A helical surface that mixes charged and greasy side chains poses a chemical problem: a binder must cover the nonpolar patches while leaving nearby charges and backbone groups with partners or access to water. Here that surface belongs to a DNA-binding helix-turn-helix protein from Sphingobacteriaceae, possibly one domain of it, and the binder is a nanobody.

Target sequence: MSSVDLNYKVKINHKYSYPHKFNIPNLKYEIYFITWQVIMSQFRYVKHIRNDDIIKALGQRVRDLRSERKLTMEKLAELSGIDYRQLSYIELGQTDPGLSTLHAIAKGLDITLSFLMDSESLR

Starting nanobody: QVQLVESGGGLVQAGGTLKLSCAASGSISSFSRMAWYRQAPGKQRELVASIFSTGYTDYADSVKGRFTISKDNAENTLYLRMNSLKPEDTAVYYCKATELSFDTRDDYWGQGTQVTVSS

Predicted starting complex, target first:
Amino acid sequence: MSSVDLNYKVKINHKYSYPHKFNIPNLKYEIYFITWQVIMSQFRYVKHIRNDDIIKALGQRVRDLRSERKLTMEKLAELSGIDYRQLSYIELGQTDPGLSTLHAIAKGLDITLSFLMDSESLR
Amino acid sequence: QVQLVESGGGLVQAGGTLKLSCAASGSISSFSRMAWYRQAPGKQRELVASIFSTGYTDYADSVKGRFTISKDNAENTLYLRMNSLKPEDTAVYYCKATELSFDTRDDYWGQGTQVTVSS
């Protein structure tokens, strides 16, 4: 099913305010409202997998390894070839870094990616 | 197995210049980091300079501003240009390369080249 069809239905809903809180005058408006709610609830439940606990644990692991090596965040970001703000967000557990970003950080720390991931808090 | 062979060492007067080379038997583009270390008589081996696959470099404080690390991926060679040499720079200089895979760290060392700086 194309995304154009889904976008079209959502825009119609905004214009016509199909999710009314008051009386729906007849059954076909009620059917439209129920159908729209089902469709929108499926879009709300289609989401990326995210685990905030493992994201925070990863951030702490990176911070611990960096501190052991006496590196500033700015220096590690430079050695890794990533943005300082991106590294800061990762260490604070505020962003879920991609695999390539993790690999770059591992190289900046002069360790393997498997060693970076080898922490009890990440299991 | 990658082999590293250093050259360009020798005897030089204080204030002089030397350029060390480290020829690799294979491609150097896959190494996450290459570095120069040195070991003076009676001392521990110490890091002199590093170059990362990202192009970033780092130097020991004692050589910053005097030494320049560089590499040539086409020639599979690492370099160390040493300017304003001092007697305390006298040491055997070693080339190191690090290859990082997902779960394996491989460190390769050259056999070293002697640099002697006379007063």

Residues are numbered sequentially along each chain, without an antibody numbering scheme. Every structure and every effect on binding is a computational prediction, and none is measured.

At the start, the nanobody's CDR1 loop meets the target's Lys107 and Asp110, CDR2 lies against Lys75, Glu78 and Leu79, and CDR3 reaches Lys107 and the stretch from Asp110 to Ser114. Each step makes one replacement in the running best.

## Step 1: L100I

Problem: With L100I in CDR3, is the binder predicted to become less sticky toward the target?

Solution: Yes, less sticky, so the starting design stays. The binder's Leu100 nestles against the target's Lys107, Asp110, Ile111 and Thr112. The isoleucine variant yields no reliable pose, so its contacts are unknown. Isoleucine is equally greasy but branches nearer the backbone, which may fit this spot poorly.

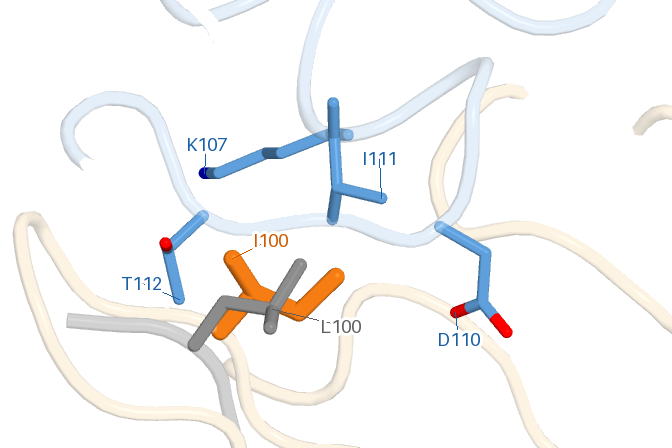
L100I beside target Lys107, Asp110, Ile111 and Thr112, with the old side chain gray, the new one orange and the target's residues blue. Throughout, dashed lines are the polar contacts of just the one model drawn; only those that persist from model to model count as bonds in the text.

## Step 2: S53F

Problem: Does S53F in CDR2 weaken or strengthen the predicted association?

Solution: It strengthens it greatly, and this design becomes the running best. The binder's Ser53 only grazes the target's Lys107, whereas Phe53 lies against Ser80, Ala104 and Lys107. The neighboring binder residue Thr54 also gains contact with Ser80. The ring probably fills vacant space between helices, covering alanine's methyl group and lysine's hydrocarbon stem.

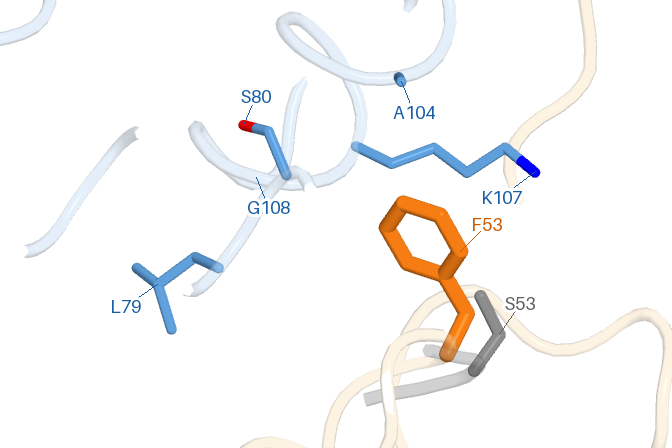
S53F with target Leu79, Ser80, Ala104, Lys107 and Gly108.

## Step 3: T104G

Problem: Can T104G go into CDR3 without an expected loss of binding?

Solution: No, predicted binding drops, and Thr104 stays. Threonine and glycine both just brush the target's Thr112, so the contacts do not explain the loss. Glycine's flexibility may make the loop harder to hold in shape.

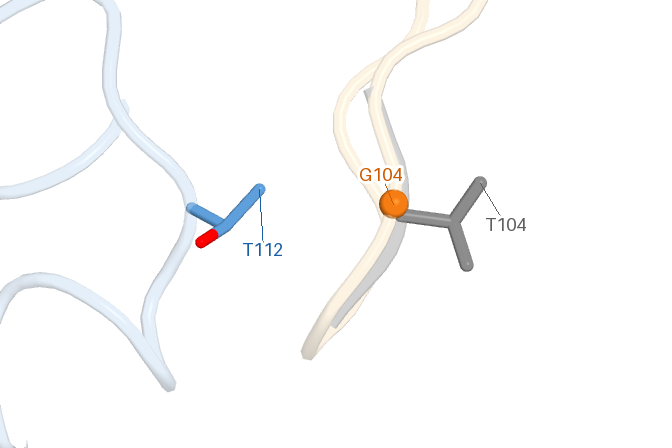
T104G near target Thr112.

## Step 4: F102R

Problem: Does F102R in CDR3 make the binder less sticky in the model?

Solution: Yes, far less sticky, and Phe102 stays. The binder's Phe102 rests on the target's Leu113 and Ser114 and forms backbone-to-backbone hydrogen bonds with them. Arginine keeps that pairing but loses the packing and a further hydrogen bond to Ser114. Backbone pairing alone seems insufficient, and a flexible, charged chain is probably a poor cover for leucine.

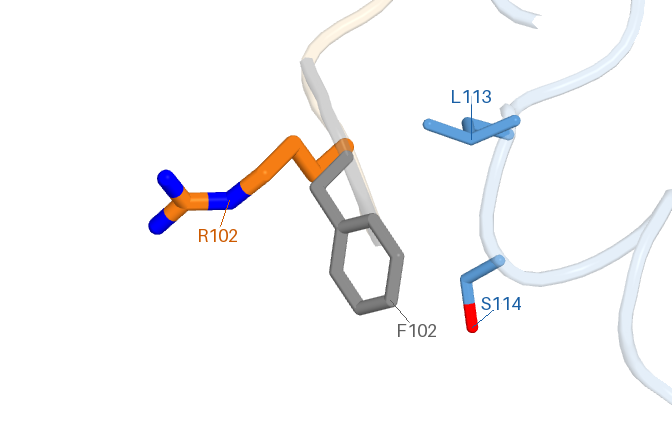
F102R with target Leu113 and Ser114.

## Step 5: F52P

Problem: Is F52P in CDR2 predicted to weaken or strengthen the association?

Solution: It weakens it, so the running best stands. Proline still contacts the target's Leu79, as Phe52 does, and the binder's Arg33 and Thr54 gain hydrogen bonds to the backbone of Gly108 and Glu78, respectively. However, the binder's Tyr56 loses its packing against Lys75 and Leu79. Trading a broad aromatic ring for a small, backbone-constraining one may disturb how the loop sits.

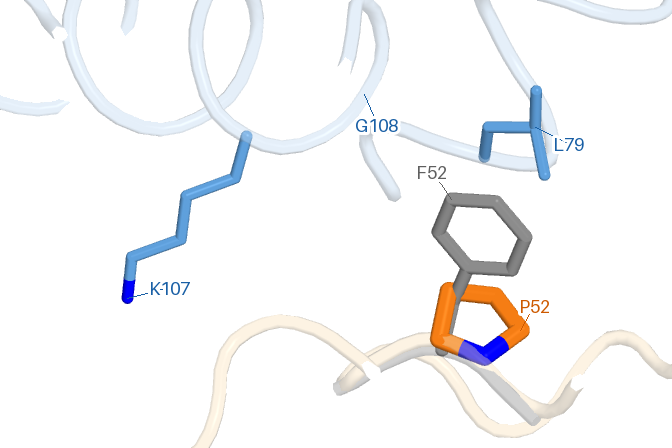
F52P with target Leu79, Lys107 and Gly108.

## Step 6: D58E

Problem: Can D58E be made in CDR2 without costing predicted binding?

Solution: Yes, binding should hold about steady, though with no clear gain Asp58 stays. Both acids form a salt bridge with the target's Lys75. The long, flexible lysine can presumably accommodate either reach.

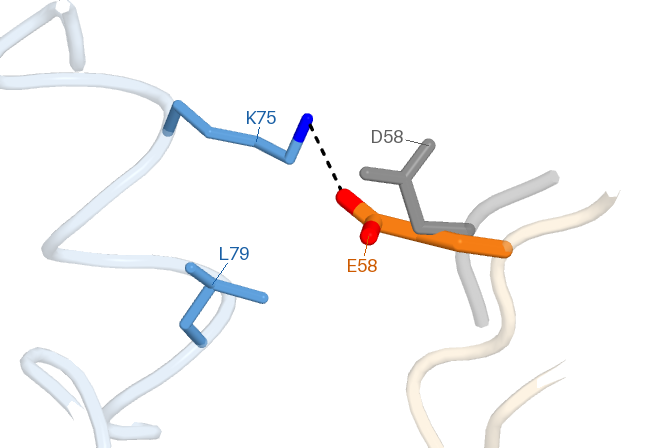
D58E with target Lys75 and Leu79.

## Step 7: T54E

Problem: With T54E in CDR2, does the modelled binder become less sticky?

Solution: Yes, much less, and the replacement is dropped. The binder's Thr54 hydrogen-bonds to the backbone of the target's Leu79 and sits against Ser80 and Gly81, where a helix gives way to a loop. The glutamate variant cannot be placed with confidence. A plausible reason is that helix ends expose carbonyl oxygens, which welcome a hydroxyl donor but repel a carboxylate.

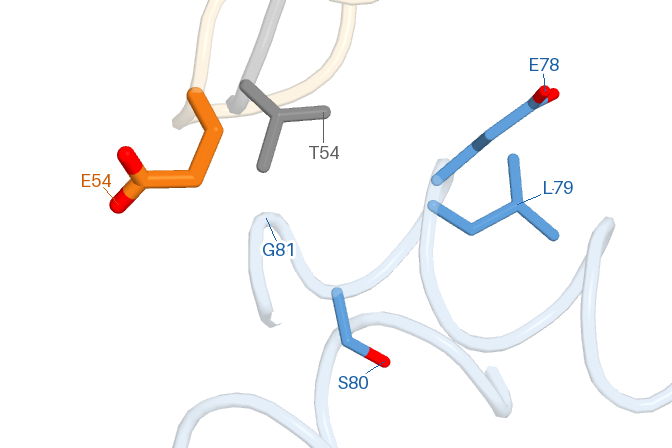
T54E with target Glu78, Leu79, Ser80 and Gly81.

## Step 8: T54S

Problem: Does T54S in CDR2 weaken or strengthen the computed association?

Solution: It strengthens it, and Ser54 joins Phe53 in the running best. Serine gives up threonine's packing on the target's Ser80 and Gly81 but hydrogen-bonds to the backbone of Glu78 as well as Leu79. Shedding the methyl group may let the hydroxyl settle closer to the helix end.

Elsewhere, the binder's Tyr56 gains a hydrogen bond to Lys75, and its Leu100 backbone gains one to the target's His103. The salt bridges from Arg33 to Asp110 and from Asp58 to Lys75 are lost, so the improvement accompanies a wider rearrangement.

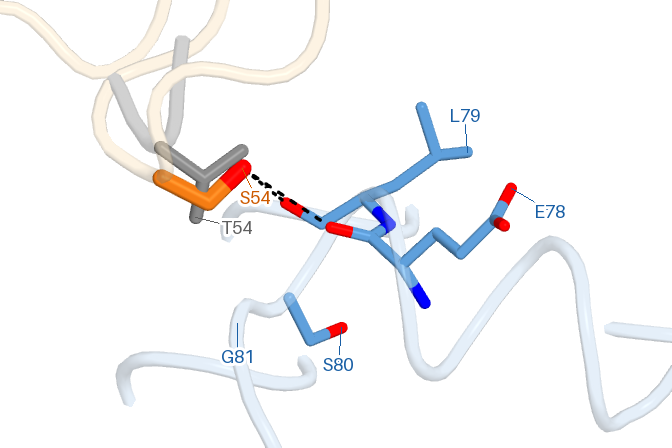
T54S with target Glu78, Leu79, Ser80 and Gly81.

## Step 9: Y56A

Problem: Can Y56A go into CDR2 without an expected loss of binding?

Solution: Yes, binding should improve, and Ala56 is carried forward. Alanine loses tyrosine's hydrogen bond and packing with the target's Lys75 but still touches Glu78 and Leu79. The binder's Arg33 now lies against Asp110 and recovers that salt bridge, and Phe52 reaches Gly108, while Leu100 loses its bond to His103. Removing the bulky ring may let the rest of the binder seat better.

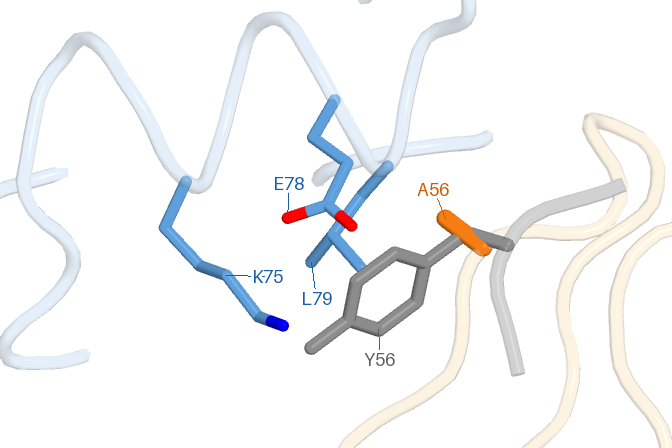
Y56A with target Lys75, Glu78 and Leu79.

## Step 10: T104Q

Problem: With T104Q in CDR3, is the binder predicted to become less sticky?

Solution: No, it is about equally sticky, and Thr104 stays. Glutamine, like threonine, makes only glancing contact with the target's Thr112. Together with the glycine result, this suggests that the position matters more for loop shape than for any particular contact.

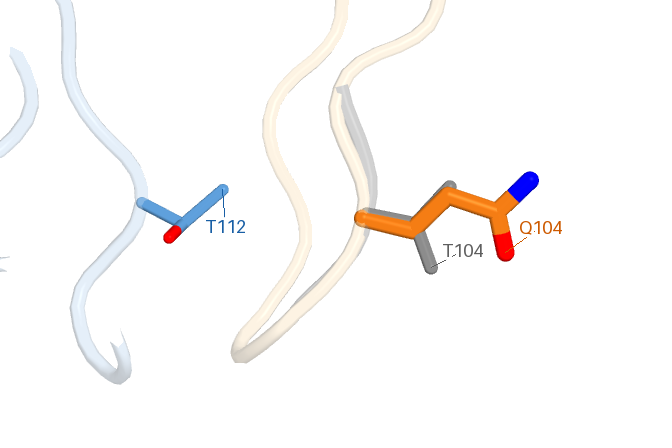
T104Q near target Thr112.

## Step 11: F52R

Problem: Does F52R in CDR2 weaken or strengthen the predicted association?

Solution: It weakens it, and Phe52 is retained. Arginine keeps contact with the target's Leu79 and exchanges packing on Gly108 for a hydrogen bond to its backbone. Meanwhile, the binder's Arg33 loses its packing and salt bridge with Asp110, and Asp58 no longer lies against Lys75. As with proline, touching Leu79 is not enough, which suggests that the aromatic ring helps keep neighboring contacts in place.

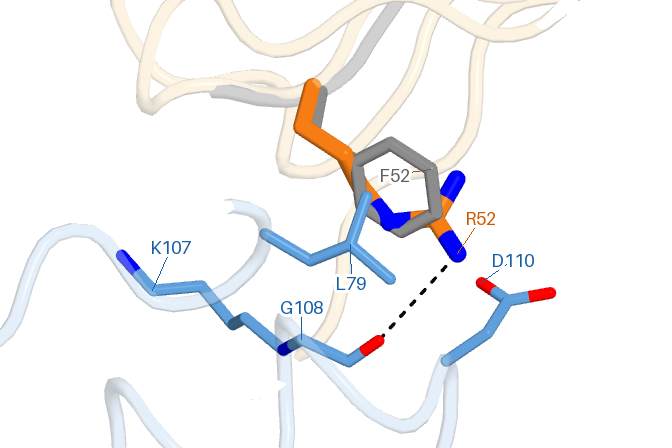
F52R with target Leu79, Lys107, Gly108 and Asp110.

## Step 12: D103H

Problem: Can D103H be made in CDR3 without costing predicted binding?

Solution: Yes, binding should stay about level, and the running best keeps Asp103. Either side chain merely skims the target's Thr112 and Ser114. At this fringe of the interface, the negative charge appears to contribute little.

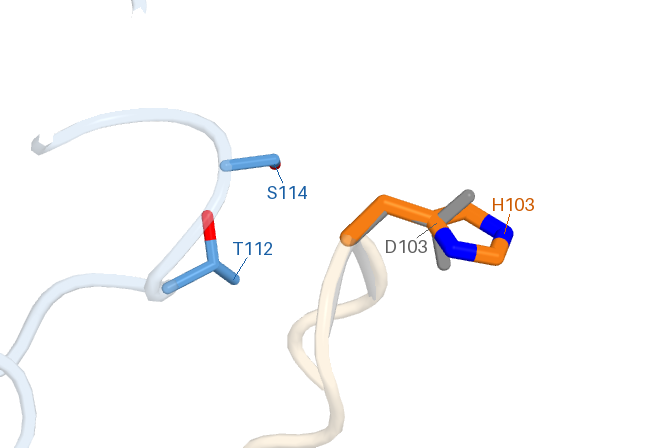
D103H near target Thr112 and Ser114.

## Step 13: S32Y

Problem: Does S32Y in CDR1 make the binder less sticky in the model?

Solution: Yes, far less sticky, so Ser32 stays. The small serine fits against the target's Lys107, while the tyrosine variant has no trustworthy bound pose. Crowding is a possible cause, since the binder's Phe53 and Leu100 already lie against the same lysine.

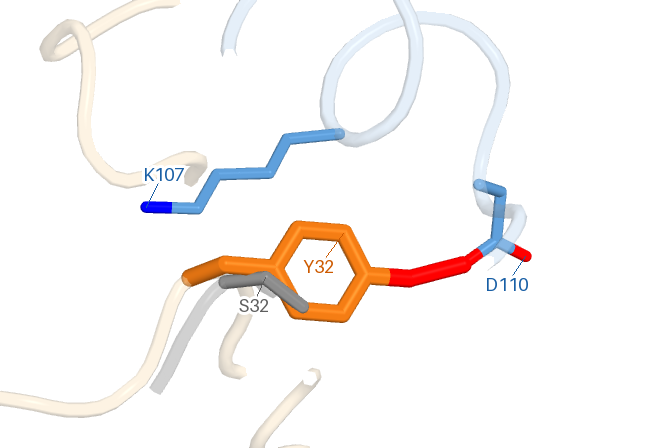
S32Y with target Lys107 and Asp110.

## Step 14: T57Q

Problem: Is T57Q in CDR2 predicted to weaken or strengthen the association?

Solution: It does neither appreciably, and Thr57 remains. The binder hydrogen-bonds to the target's Lys75 through its backbone at this position, and glutamine preserves that bond. The side chain probably has little part in the interface.

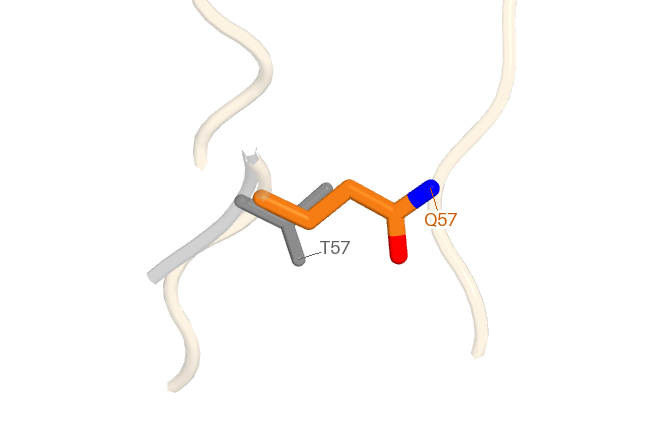
T57Q, with no target residue close enough to be drawn.

## Step 15: S54H

Problem: Can S54H go into CDR2 without an expected loss of binding?

Solution: No, predicted binding falls, and Ser54 stays. Histidine leans on the target's Ser80 and Gly81 but loses serine's hydrogen bonds to the backbone of Glu78 and Leu79. The results for serine, threonine, glutamate and histidine all fit a preference for a compact hydroxyl donor at this helix end.

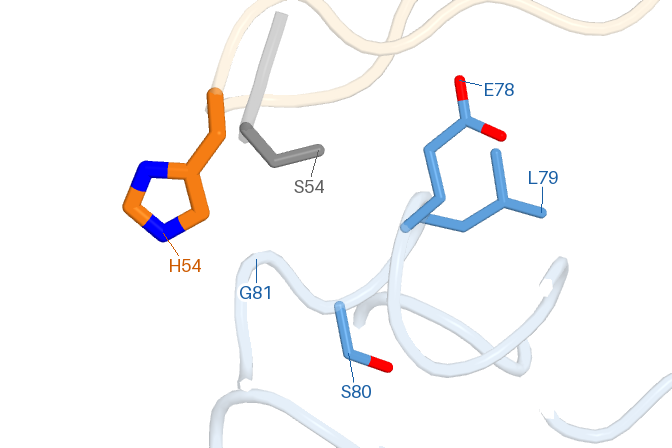
S54H with target Glu78, Leu79, Ser80 and Gly81.

## The resulting design

The best design overall carries S53F, T54S and Y56A, all in CDR2. It is predicted to bind far better than the starting nanobody, and its interface is modelled with confidence.

Final nanobody: QVQLVESGGGLVQAGGTLKLSCAASGSISSFSRMAWYRQAPGKQRELVASIFFSGATDYADSVKGRFTISKDNAENTLYLRMNSLKPEDTAVYYCKATELSFDTRDDYWGQGTQVTVSS

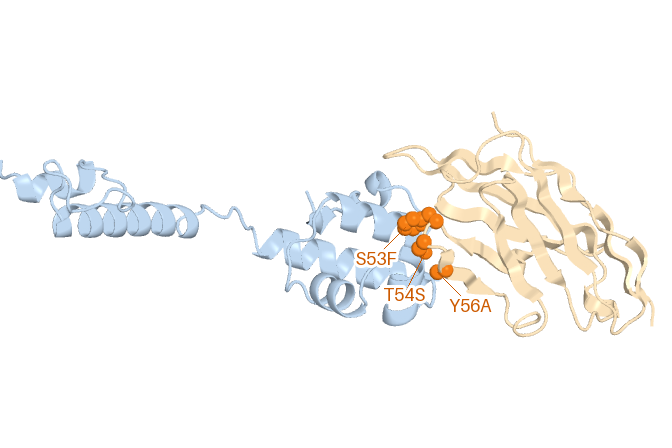
The whole final complex, with the target pale blue, the binder pale orange and the side chains that differ from the start as orange spheres.

## What this target wants

The predictions favor well-fitted nonpolar side chains at the heart of the interface. The binder's Phe52 covers the target's Leu79 and Gly108, Phe53 covers Ser80, Ala104 and Lys107, Leu100 fits between Lys107 and Thr112, and Phe102 lies on Leu113 and Ser114.

They favor small residues alongside these: serine at binder position 54 to bond with the target's backbone, alanine at 56 and serine at 32. Salt bridges complete the modelled interface, from the binder's Arg33 and Arg105 to the target's Asp110 and from Asp58 to Lys75, although no replacement tests the arginines directly. Binder position 58 accepts either acid, 57 and 104 tolerate glutamine, and 103 tolerates histidine.

The predictions argue against arginine at binder positions 52 and 102, proline at 52, isoleucine at 100, glutamate or histidine at 54, tyrosine at 32 and glycine at 104.